# Changing a nanobody against ribosomal protein bS20

Target, small ribosomal subunit protein bS20 from candidate phyla bacteria: MPIKDAGKKDVRQNERRQVRNLRKKRELHDLIQDFDNAIKDEKFAEAEQMLPTIQKKLDKASNSFLKRGRAQRKVSRLNKRLNTAKASA

Starting binder, a nanobody numbered sequentially along its chain: QVQLVESGGGLVQAGGSLRLSCAASGSFFSEYDVGWYRQAPGKQRELVAAIDDEGKTEYADSVKGRFTLSRDNAKNTVYLQMNSLKPEDTAVYYCNVGDFIDYWGQGTQVTVSS

This is the structural model for those sequences.
């Protein structure tokens, strides 16, 4: 969901914040992709070991560019993906 | 990696209607924010309508009451029903899907003639 700019005089600060947030978003995306790939390859121990790191970064994002509810839903969904995949294996 | 396929664009007279569709590949579509942006020549891409993972919708003021966004998570598809079309709605419409990284469609042209 794109964020609307706050005002004309803060445009440059918003642009720097957007760049830093994009780096964090990309980092989270890559970690979650690695997690999903580990699950796809049935490497469930590796996937489980990734969760604390992903959760920590989601918690930090919830103080910045991500609403806390969304961060908590994402953690819950990732745990569910792992548990469901382990049960189906 | 999400691939998006847009359809439903075209030429329509003012006052008419079009329905845009965007089908997404991949798993976990229901967890994504989904929406439509548009870009007219010489203008910046602007949000038209979006729906988040909880079903909350957002519309640009210029389209409220005329456009309706919906999603079908079983079909990995989002729809934009565009009614009462105006010439100023003429633009390339882009589907956008994402969680942290945005994925974009190639765009579909909507042209509203007077």
């Amino acid at each position: 969901m794109p964020i609307k700019d706050a005002g004309k005089k803060d445009v440059r600060q918003n642009e720097r914040r957007q760049v830093r947030n994009l780096r964090k978003k990309r980092e989270l995306h890559d970690l979650i992709q690695d997690f999903d790939n580990a699950i796809k390859d049935e490497k469930f121990a590796e996937a489980e070991q990734m969760l604390p790191t992903i959760q920590k970064k989601l918690d930090k994002a919830s103080n910045s560019f991500l609403k806390r509810g969304r961060a908590q839903r994402k953690v819950s969904r990732l745990n569910k993906r792992l548990n469901t995949a382990k049960a189906s294996a | 990696q999400v691939q998006l396929v847009e359809s439903g664009g075209g030429l329509v007279q003012a006052g008419g209607s079009l329905r845009l569709s965007c089908a997404a590949s991949g798993s976990f579509f229901s967890e994504y924010d989904v929406g439509w942006y548009r870009q007219a020549p010489g203008k910046q891409r602007e949000l038209v309508a979006a729906i988040d993972d909880e079903g909350k919708t957002e519309y640009a003021d210029s389209v409220k009451g005329r456009f309706t966004l919906s999603r079908d998570n079983a079909k990995n598809t989002v729809y934009l029903q565009m009614n009462s079309l105006k010439p100023e709605d003429t633009a390339v419409y882009y589907c956008n899907v994402g969680d942290f990284i945005d994925y974009w469609g190639q765009g579909t042209q909507v042209t509203v003639s007077s």

All structures and binding outcomes here are computed predictions, not measurements.

## Mutant 1

If the binder's aspartate 53 were changed to glutamate and aspartate 99 to glycine, would predicted binding suffer? Asp53, in CDR2, forms salt bridges with the target's Arg70, Arg73 and Arg77; Asp99, in CDR3, with its Arg70 and Lys74.

Prediction: Yes, badly, so the starting design remains the running best. No reliable pose emerges. Lengthening one acid and removing another may disrupt pairing with this positively charged helix.

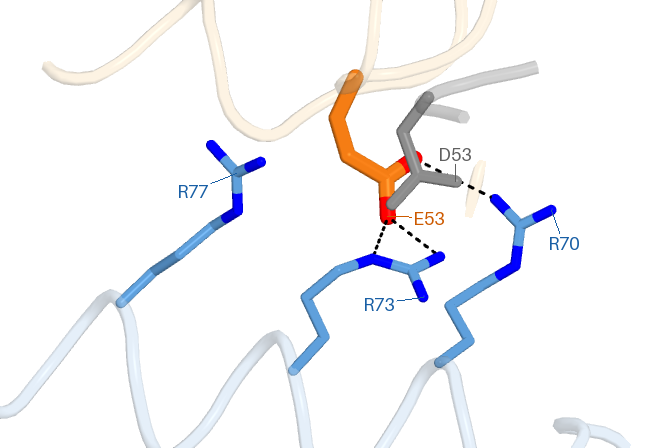
Aspartate 53 to glutamate near Arg70, Arg73 and Arg77, with the old side chain gray, the new one orange and target residues blue. Only one of the repeated predictions is pictured each time, with dashes for its possible hydrogen bonds; the text follows the consensus of the predictions, so the two can differ.

## Mutant 2

True or false: changing phenylalanine 28 to tyrosine and aspartate 102 to glutamine strengthens predicted binding. Phe28, in CDR1, rests against the target's Arg81; Asp102, in CDR3, has no lasting contact.

Prediction: True, binding improves, and this becomes the running best. Tyr28 still meets Arg81, and Gln102 stays unengaged. Aromatic rings stack well on arginine, but both residues have one, so the contacts leave the gain unexplained.

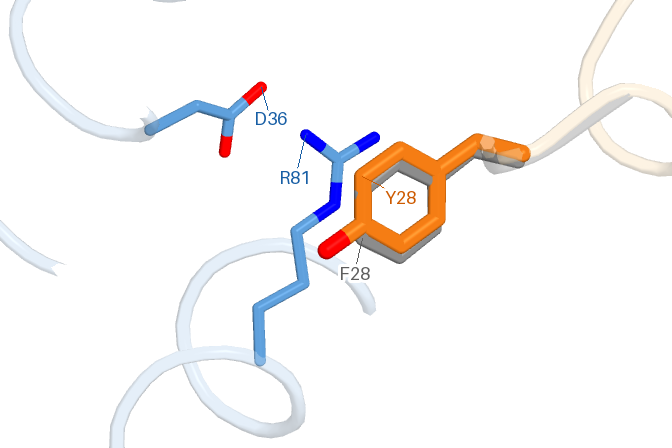
Phenylalanine 28 to tyrosine, with the target's Asp36 and Arg81.

## Mutant 3

Compare the running best with a mutant changing tyrosine 28 to glutamate and tyrosine 103 to glutamine: which should bind more tightly? Tyr28 touches the target's Arg81; Tyr103, in CDR3, hydrogen-bonds to its His29.

Prediction: The running best, by far. Glu28 touches Arg81 without forming a salt bridge, and Gln103 loses hold of His29. Giving up either ring could be responsible.

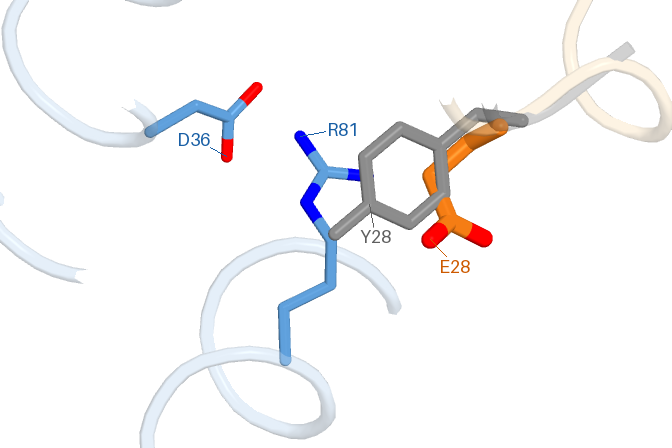
Tyrosine 28 to glutamate, with the target's Asp36 and Arg81.

## Mutant 4

If tyrosine 28 were changed to aspartate and aspartate 99 to glutamate, would predicted binding suffer? Tyr28 lies against the target's Arg81, and Asp99 now pairs with its Lys74.

Prediction: Yes, it weakens, and neither change is kept. Asp28 forms a salt bridge with Arg81 and Glu99 reaches both Arg70 and Lys74, while Tyr103 loses its hydrogen bond. Exposed salt bridges compete with water and may not repay a lost ring.

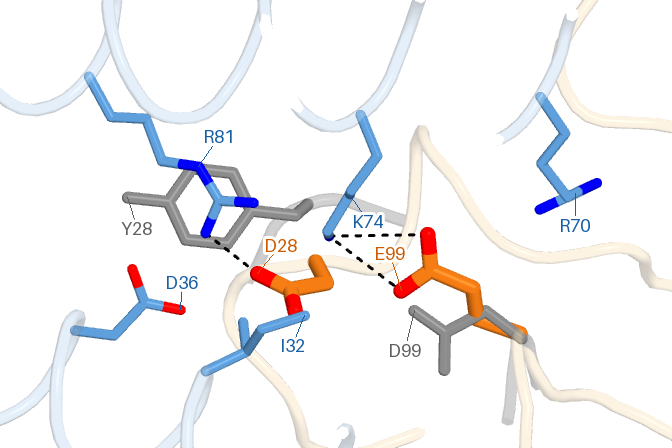
Aspartate 99 to glutamate and tyrosine 28 to aspartate, with target residues including Arg70, Lys74 and Arg81.

## Mutant 5

True or false: changing tyrosine 32 to lysine and glutamate 58 to asparagine strengthens predicted binding. Tyr32, in CDR1, only grazes the target's Arg70; Glu58, in CDR2, makes no consistent contact.

Prediction: True, and this is the new running best. Neither new residue adds a contact. The binder's Glu31 even loses its bonds to Arg70 and Lys74, and Tyr103 its bond to His29, so the contacts do not explain the improvement.

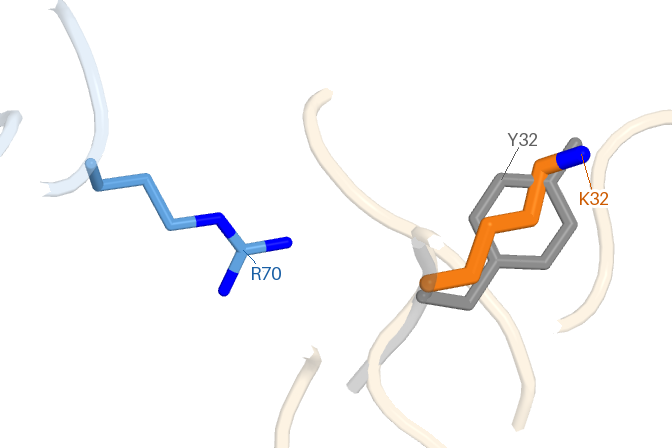
Tyrosine 32 to lysine, beside the target's Arg70.

## Mutant 6

Which should bind more tightly, the running best or a mutant changing tyrosine 28 to threonine and phenylalanine 100 to tyrosine? Tyr28 meets the target's Arg81. Phe100, in CDR3, nestles among its Lys25, Leu28, Ile32, Leu58, Phe65, Leu66 and Lys74.

Prediction: The running best, by a wide margin. Thr28 loses Arg81. Tyr100 gains His29 and a backbone hydrogen bond with Lys25 but leaves Ile32 and Leu58. Its hydroxyl probably suits this greasy pocket poorly, though both changes may contribute.

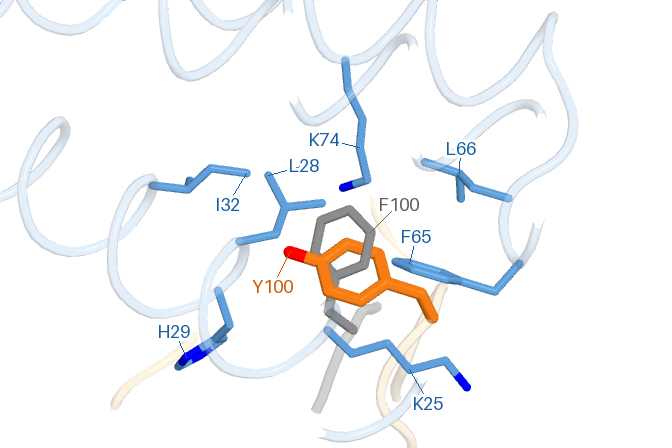
Phenylalanine 100 to tyrosine, among target residues including Leu28, Ile32, Phe65 and Leu66.

## Mutant 7

If tyrosine 28 were changed to methionine and isoleucine 101 to alanine, would predicted binding suffer? Tyr28 touches the target's Arg81; Ile101, in CDR3, lies across its Arg26 and His29.

Prediction: Yes, severely, and the running best stands. Met28 keeps Arg81, but Ala101 reaches only His29. A lone methyl group probably covers too little of this helix.

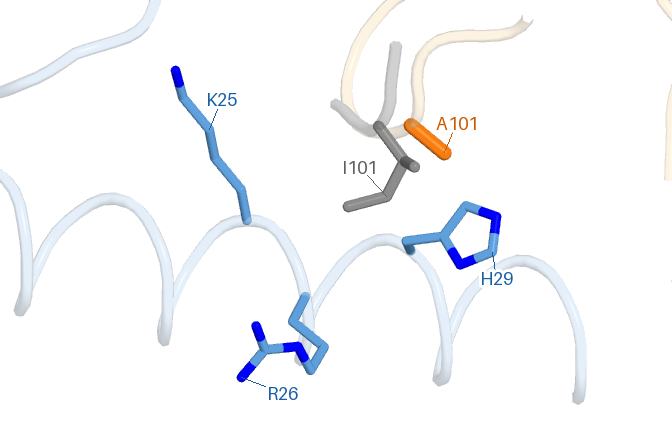
Isoleucine 101 to alanine, with the target's Lys25, Arg26 and His29.

## Mutant 8

True or false: changing aspartate 33 to phenylalanine and isoleucine 101 to phenylalanine strengthens predicted binding. Asp33, in CDR1, forms a salt bridge with the target's Arg70; Ile101 covers its Arg26 and His29.

Prediction: False; binding gets much weaker, and both changes are dropped. Phe101 additionally reaches Leu22 and Lys25, but Phe33 holds nothing, and the binder's Asp53 also loses its bridge to Arg70. Stripping that arginine of two acidic partners may outweigh the extra packing.

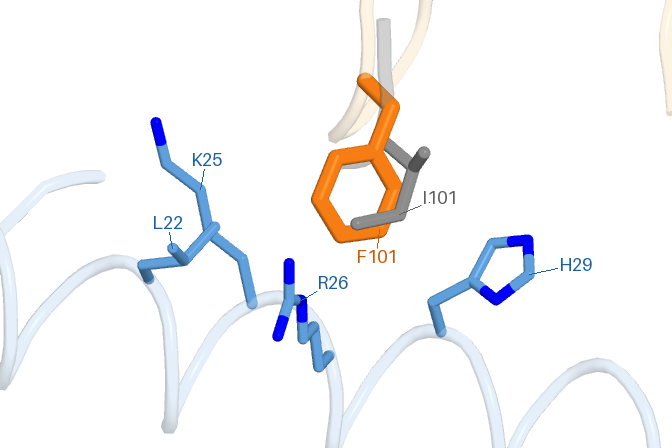
Isoleucine 101 to phenylalanine, with the target's Leu22, Lys25, Arg26 and His29.

## Mutant 9

Compare the running best with a mutant changing tyrosine 28 to serine and tyrosine 103 to histidine: which should bind more tightly? Tyr28 leans on the target's Arg81, while Tyr103 now just brushes its His29.

Prediction: The running best does. His103 is as marginal as the tyrosine, while Ser28 loses Arg81, making the short serine the likelier cause.

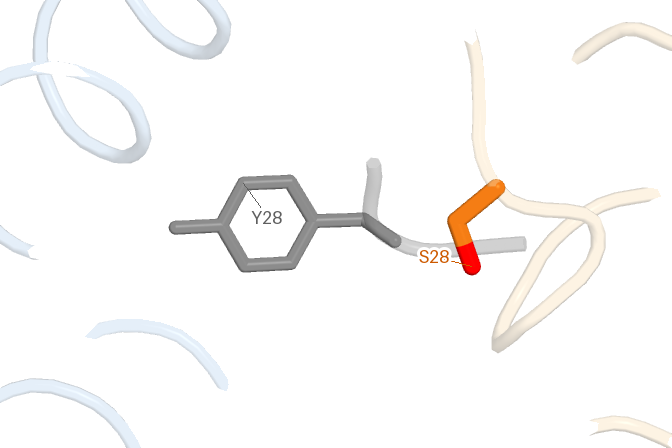
Tyrosine 28 to serine, with the old binder laid onto the new pose and no target residue close enough to draw.

## Mutant 10

If lysine 32 were changed to histidine and isoleucine 101 to threonine, would predicted binding suffer? Lys32 skims the target's Arg70; Ile101 contacts its Arg26 and His29.

Prediction: Yes, greatly, so the running best is retained. His32 stays peripheral. Thr101 hydrogen-bonds to His29, as does Tyr103 again, but Arg26 is released. As with alanine, lost nonpolar bulk at 101 is a plausible cause.

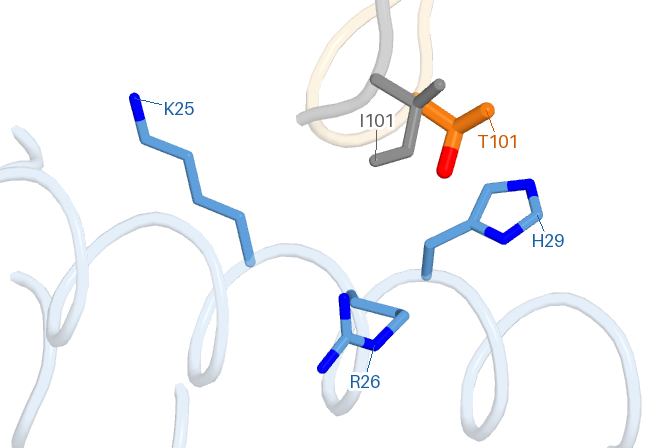
Isoleucine 101 to threonine, with the target's Lys25, Arg26 and His29.

## Mutant 11

True or false: changing aspartate 33 to leucine and aspartate 99 to tyrosine strengthens predicted binding. These acids pair with the target's Arg70 and Lys74, respectively.

Prediction: False; binding is far weaker, and neither change survives. The mutant has no dependable pose. Bulky neutral side chains presumably cannot replace the charge pairing.

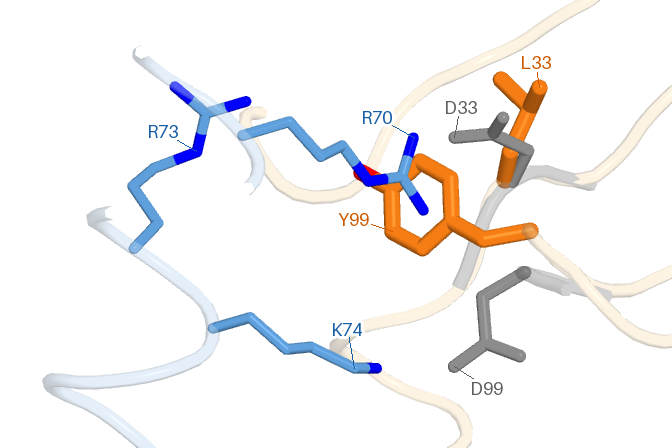
Aspartate 99 to tyrosine and aspartate 33 to leucine, laid onto the earlier pose near the target's Arg70, Arg73 and Lys74.

## Mutant 12

Which should bind more tightly, the running best or a mutant changing aspartate 33 to tyrosine and aspartate 99 to arginine? Again, the old residues bridge to the target's Arg70 and Lys74.

Prediction: The running best, by a long way. The mutant cannot be placed with confidence. Both acids are gone, and Arg99 would likely repel the positive charges nearby.

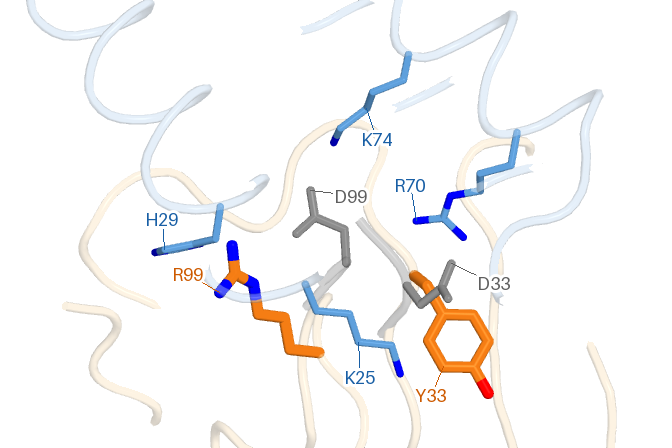
Aspartate 33 to tyrosine and aspartate 99 to arginine, laid onto the earlier pose near target residues including Arg70 and Lys74.

## Mutant 13

If phenylalanine 100 were changed to tyrosine and isoleucine 101 to phenylalanine, would predicted binding suffer? Phe100 fills the target's hydrophobic pocket, and Ile101 covers its Arg26 and His29.

Prediction: Yes, it weakens, leaving the running best in place. Phe101 adds Lys25, but Tyr100, while gaining His29, loses Lys25, Leu58, Leu66 and Lys74. Tyrosine again misses Leu58, suggesting a poorer fit in the pocket.

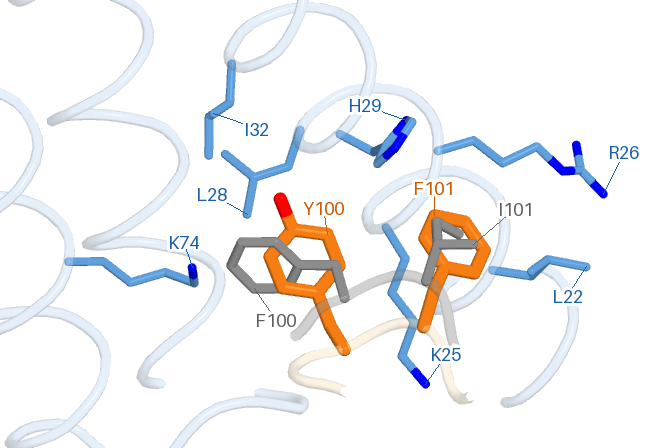
Phenylalanine 100 to tyrosine and isoleucine 101 to phenylalanine, with target residues including Arg26, Leu28, His29 and Ile32.

## Mutant 14

True or false: changing lysine 32 to tyrosine and glycine 98 to lysine strengthens predicted binding. Both Lys32 and Gly98, in CDR3, make only glancing contact with the target's Arg70.

Prediction: False; binding is essentially unchanged, and the running best stays. Both new residues remain marginal, while the binder's Glu31 regains its bonds to Arg70 and Lys74. These positions may be tolerant, or the changes may offset each other.

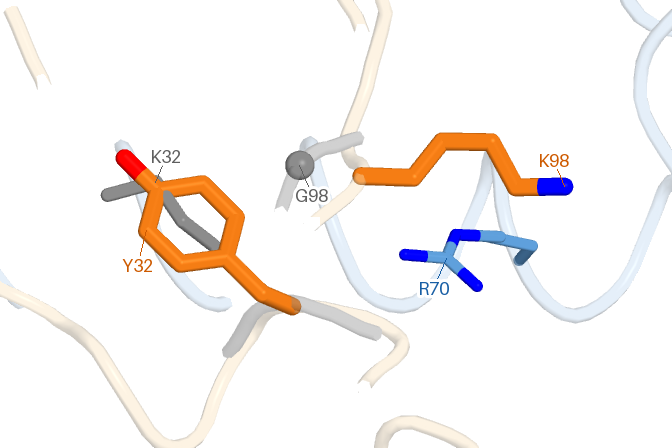
Lysine 32 to tyrosine and glycine 98 to lysine, beside the target's Arg70.

## Mutant 15

Compare the running best with a mutant changing tyrosine 28 to phenylalanine and lysine 32 to tyrosine: which should bind more tightly? Tyr28 rests on the target's Arg81, and Lys32 grazes its Arg70.

Prediction: The running best does. Both restored residues make the same contacts as those they replace. Since mutant 14 carries Tyr32 without a net loss, this hints that the hydroxyl of Tyr28 helps, though neither mutant isolates it.

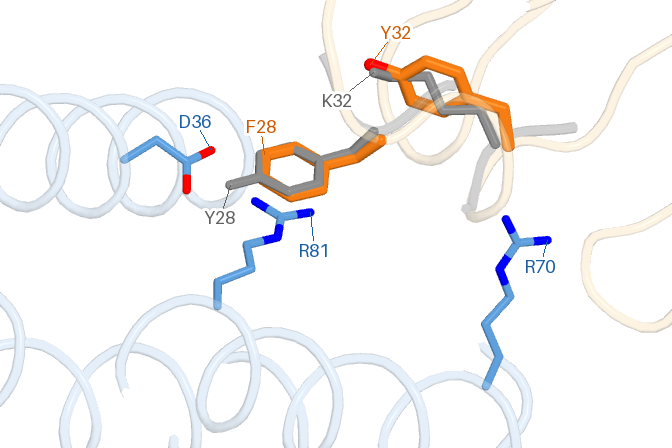
Tyrosine 28 to phenylalanine and lysine 32 to tyrosine, with the target's Asp36, Arg70 and Arg81.

## Mutant 16

If aspartate 33 were changed to asparagine and isoleucine 101 to proline, would predicted binding suffer? Asp33 pairs with the target's Arg70; Ile101 lies on its Arg26 and His29.

Prediction: Yes, sharply, and both changes are discarded. No trustworthy pose is found. Asparagine keeps the shape but not the charge, and proline may distort CDR3 beside Phe100.

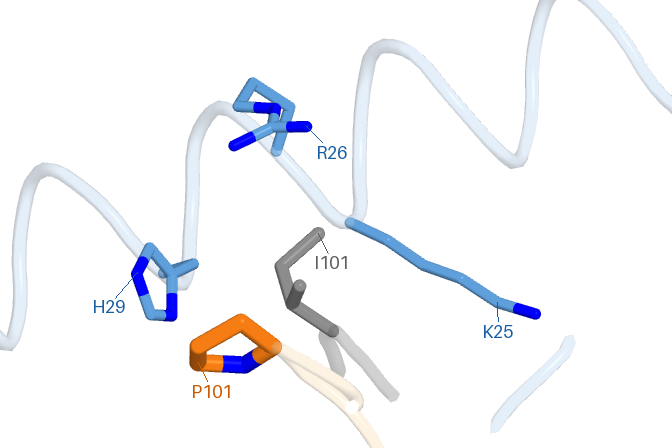
Isoleucine 101 to proline, laid onto the earlier pose near the target's Lys25, Arg26 and His29.

## Mutant 17

True or false: changing tyrosine 28 to aspartate and glutamate 54 to threonine strengthens predicted binding. Tyr28 touches the target's Arg81; Glu54, in CDR2, lies against its Arg73 and forms a salt bridge with it.

Prediction: False; binding gets weaker, so the running best holds. Asp28 misses Arg81 this time, Thr54 touches Arg73 without bonding, and Phe100 slips off Ile32 and Leu58. Any of these losses could matter.

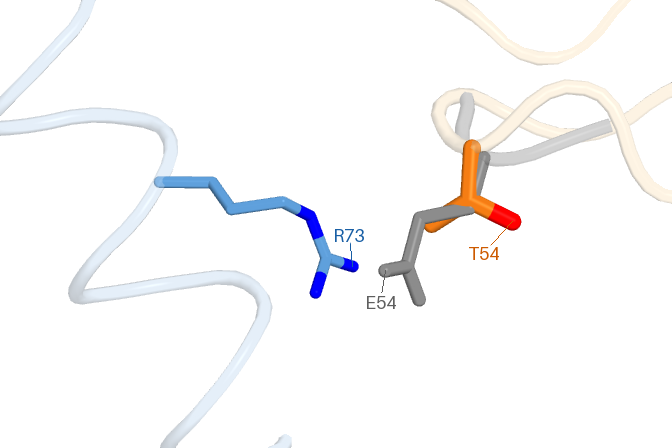
Glutamate 54 to threonine, beside the target's Arg73.

## Mutant 18

Which should bind more tightly, the running best or a mutant changing valine 34 to alanine and glutamate 54 to glutamine? Val34, in CDR1, has no stable target contact; Glu54 pairs with the target's Arg73.

Prediction: The mutant, which becomes the running best. Gln54 keeps its contact with Arg73, trading the salt bridge for a hydrogen bond, so charge seems dispensable here. Ala34 stays off the target, and the binder's Glu31 regains its bonds to Arg70 and Lys74. Neither change can take sole credit.

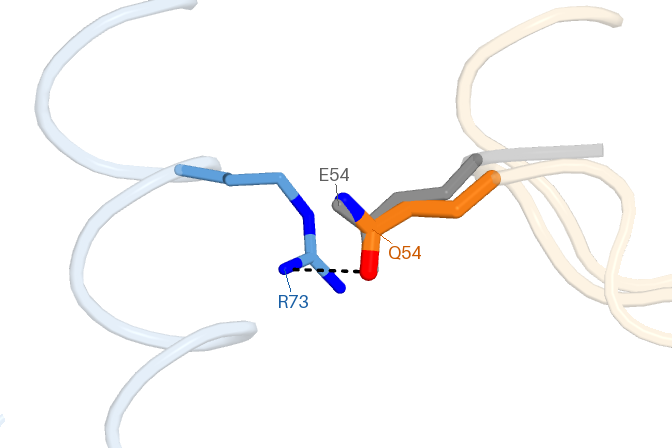
Glutamate 54 to glutamine, beside the target's Arg73.

## What this target wants

Mutant 18 is the best overall, with a confidently modelled interface and far better predicted binding than the start. It carries Tyr28, Lys32, Ala34, Gln54, Asn58 and Gln102.

Final sequence: QVQLVESGGGLVQAGGSLRLSCAASGSYFSEKDAGWYRQAPGKQRELVAAIDDQGKTNYADSVKGRFTLSRDNAKNTVYLQMNSLKPEDTAVYYCNVGDFIQYWGQGTQVTVSS

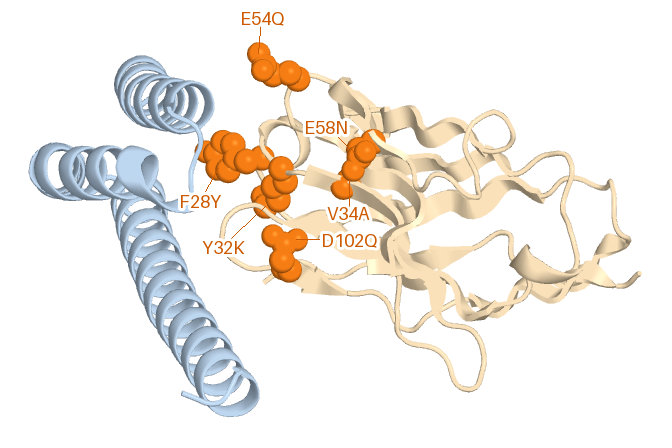
The final complex, with the target pale blue, the binder pale orange and side chains that differ from the start as orange spheres.

Because the changes come in pairs, preferences at single positions are inferences. The predictions favor a hydrophobic anchor in the binder's CDR3: Phe100 in the pocket lined by the target's Leu28, Ile32, Leu58, Phe65 and Leu66, and Ile101 across its Arg26 and His29.

They also favor acids facing the target's basic helix: Asp33 for Arg70, Asp53 for Arg73 and Arg77, Asp99 for Lys74, and the never-varied Glu31 for Lys74 and Arg81. Alongside these, the binder's Tyr28 suits Arg81, and a long polar side chain at 54, which can be neutral glutamine, suits Arg73.

The predictions argue against removing the charge at 33 or 99, adding a hydroxyl at 100, replacing Ile101, especially with something small or polar, and giving up the ring at 28, even for a salt bridge.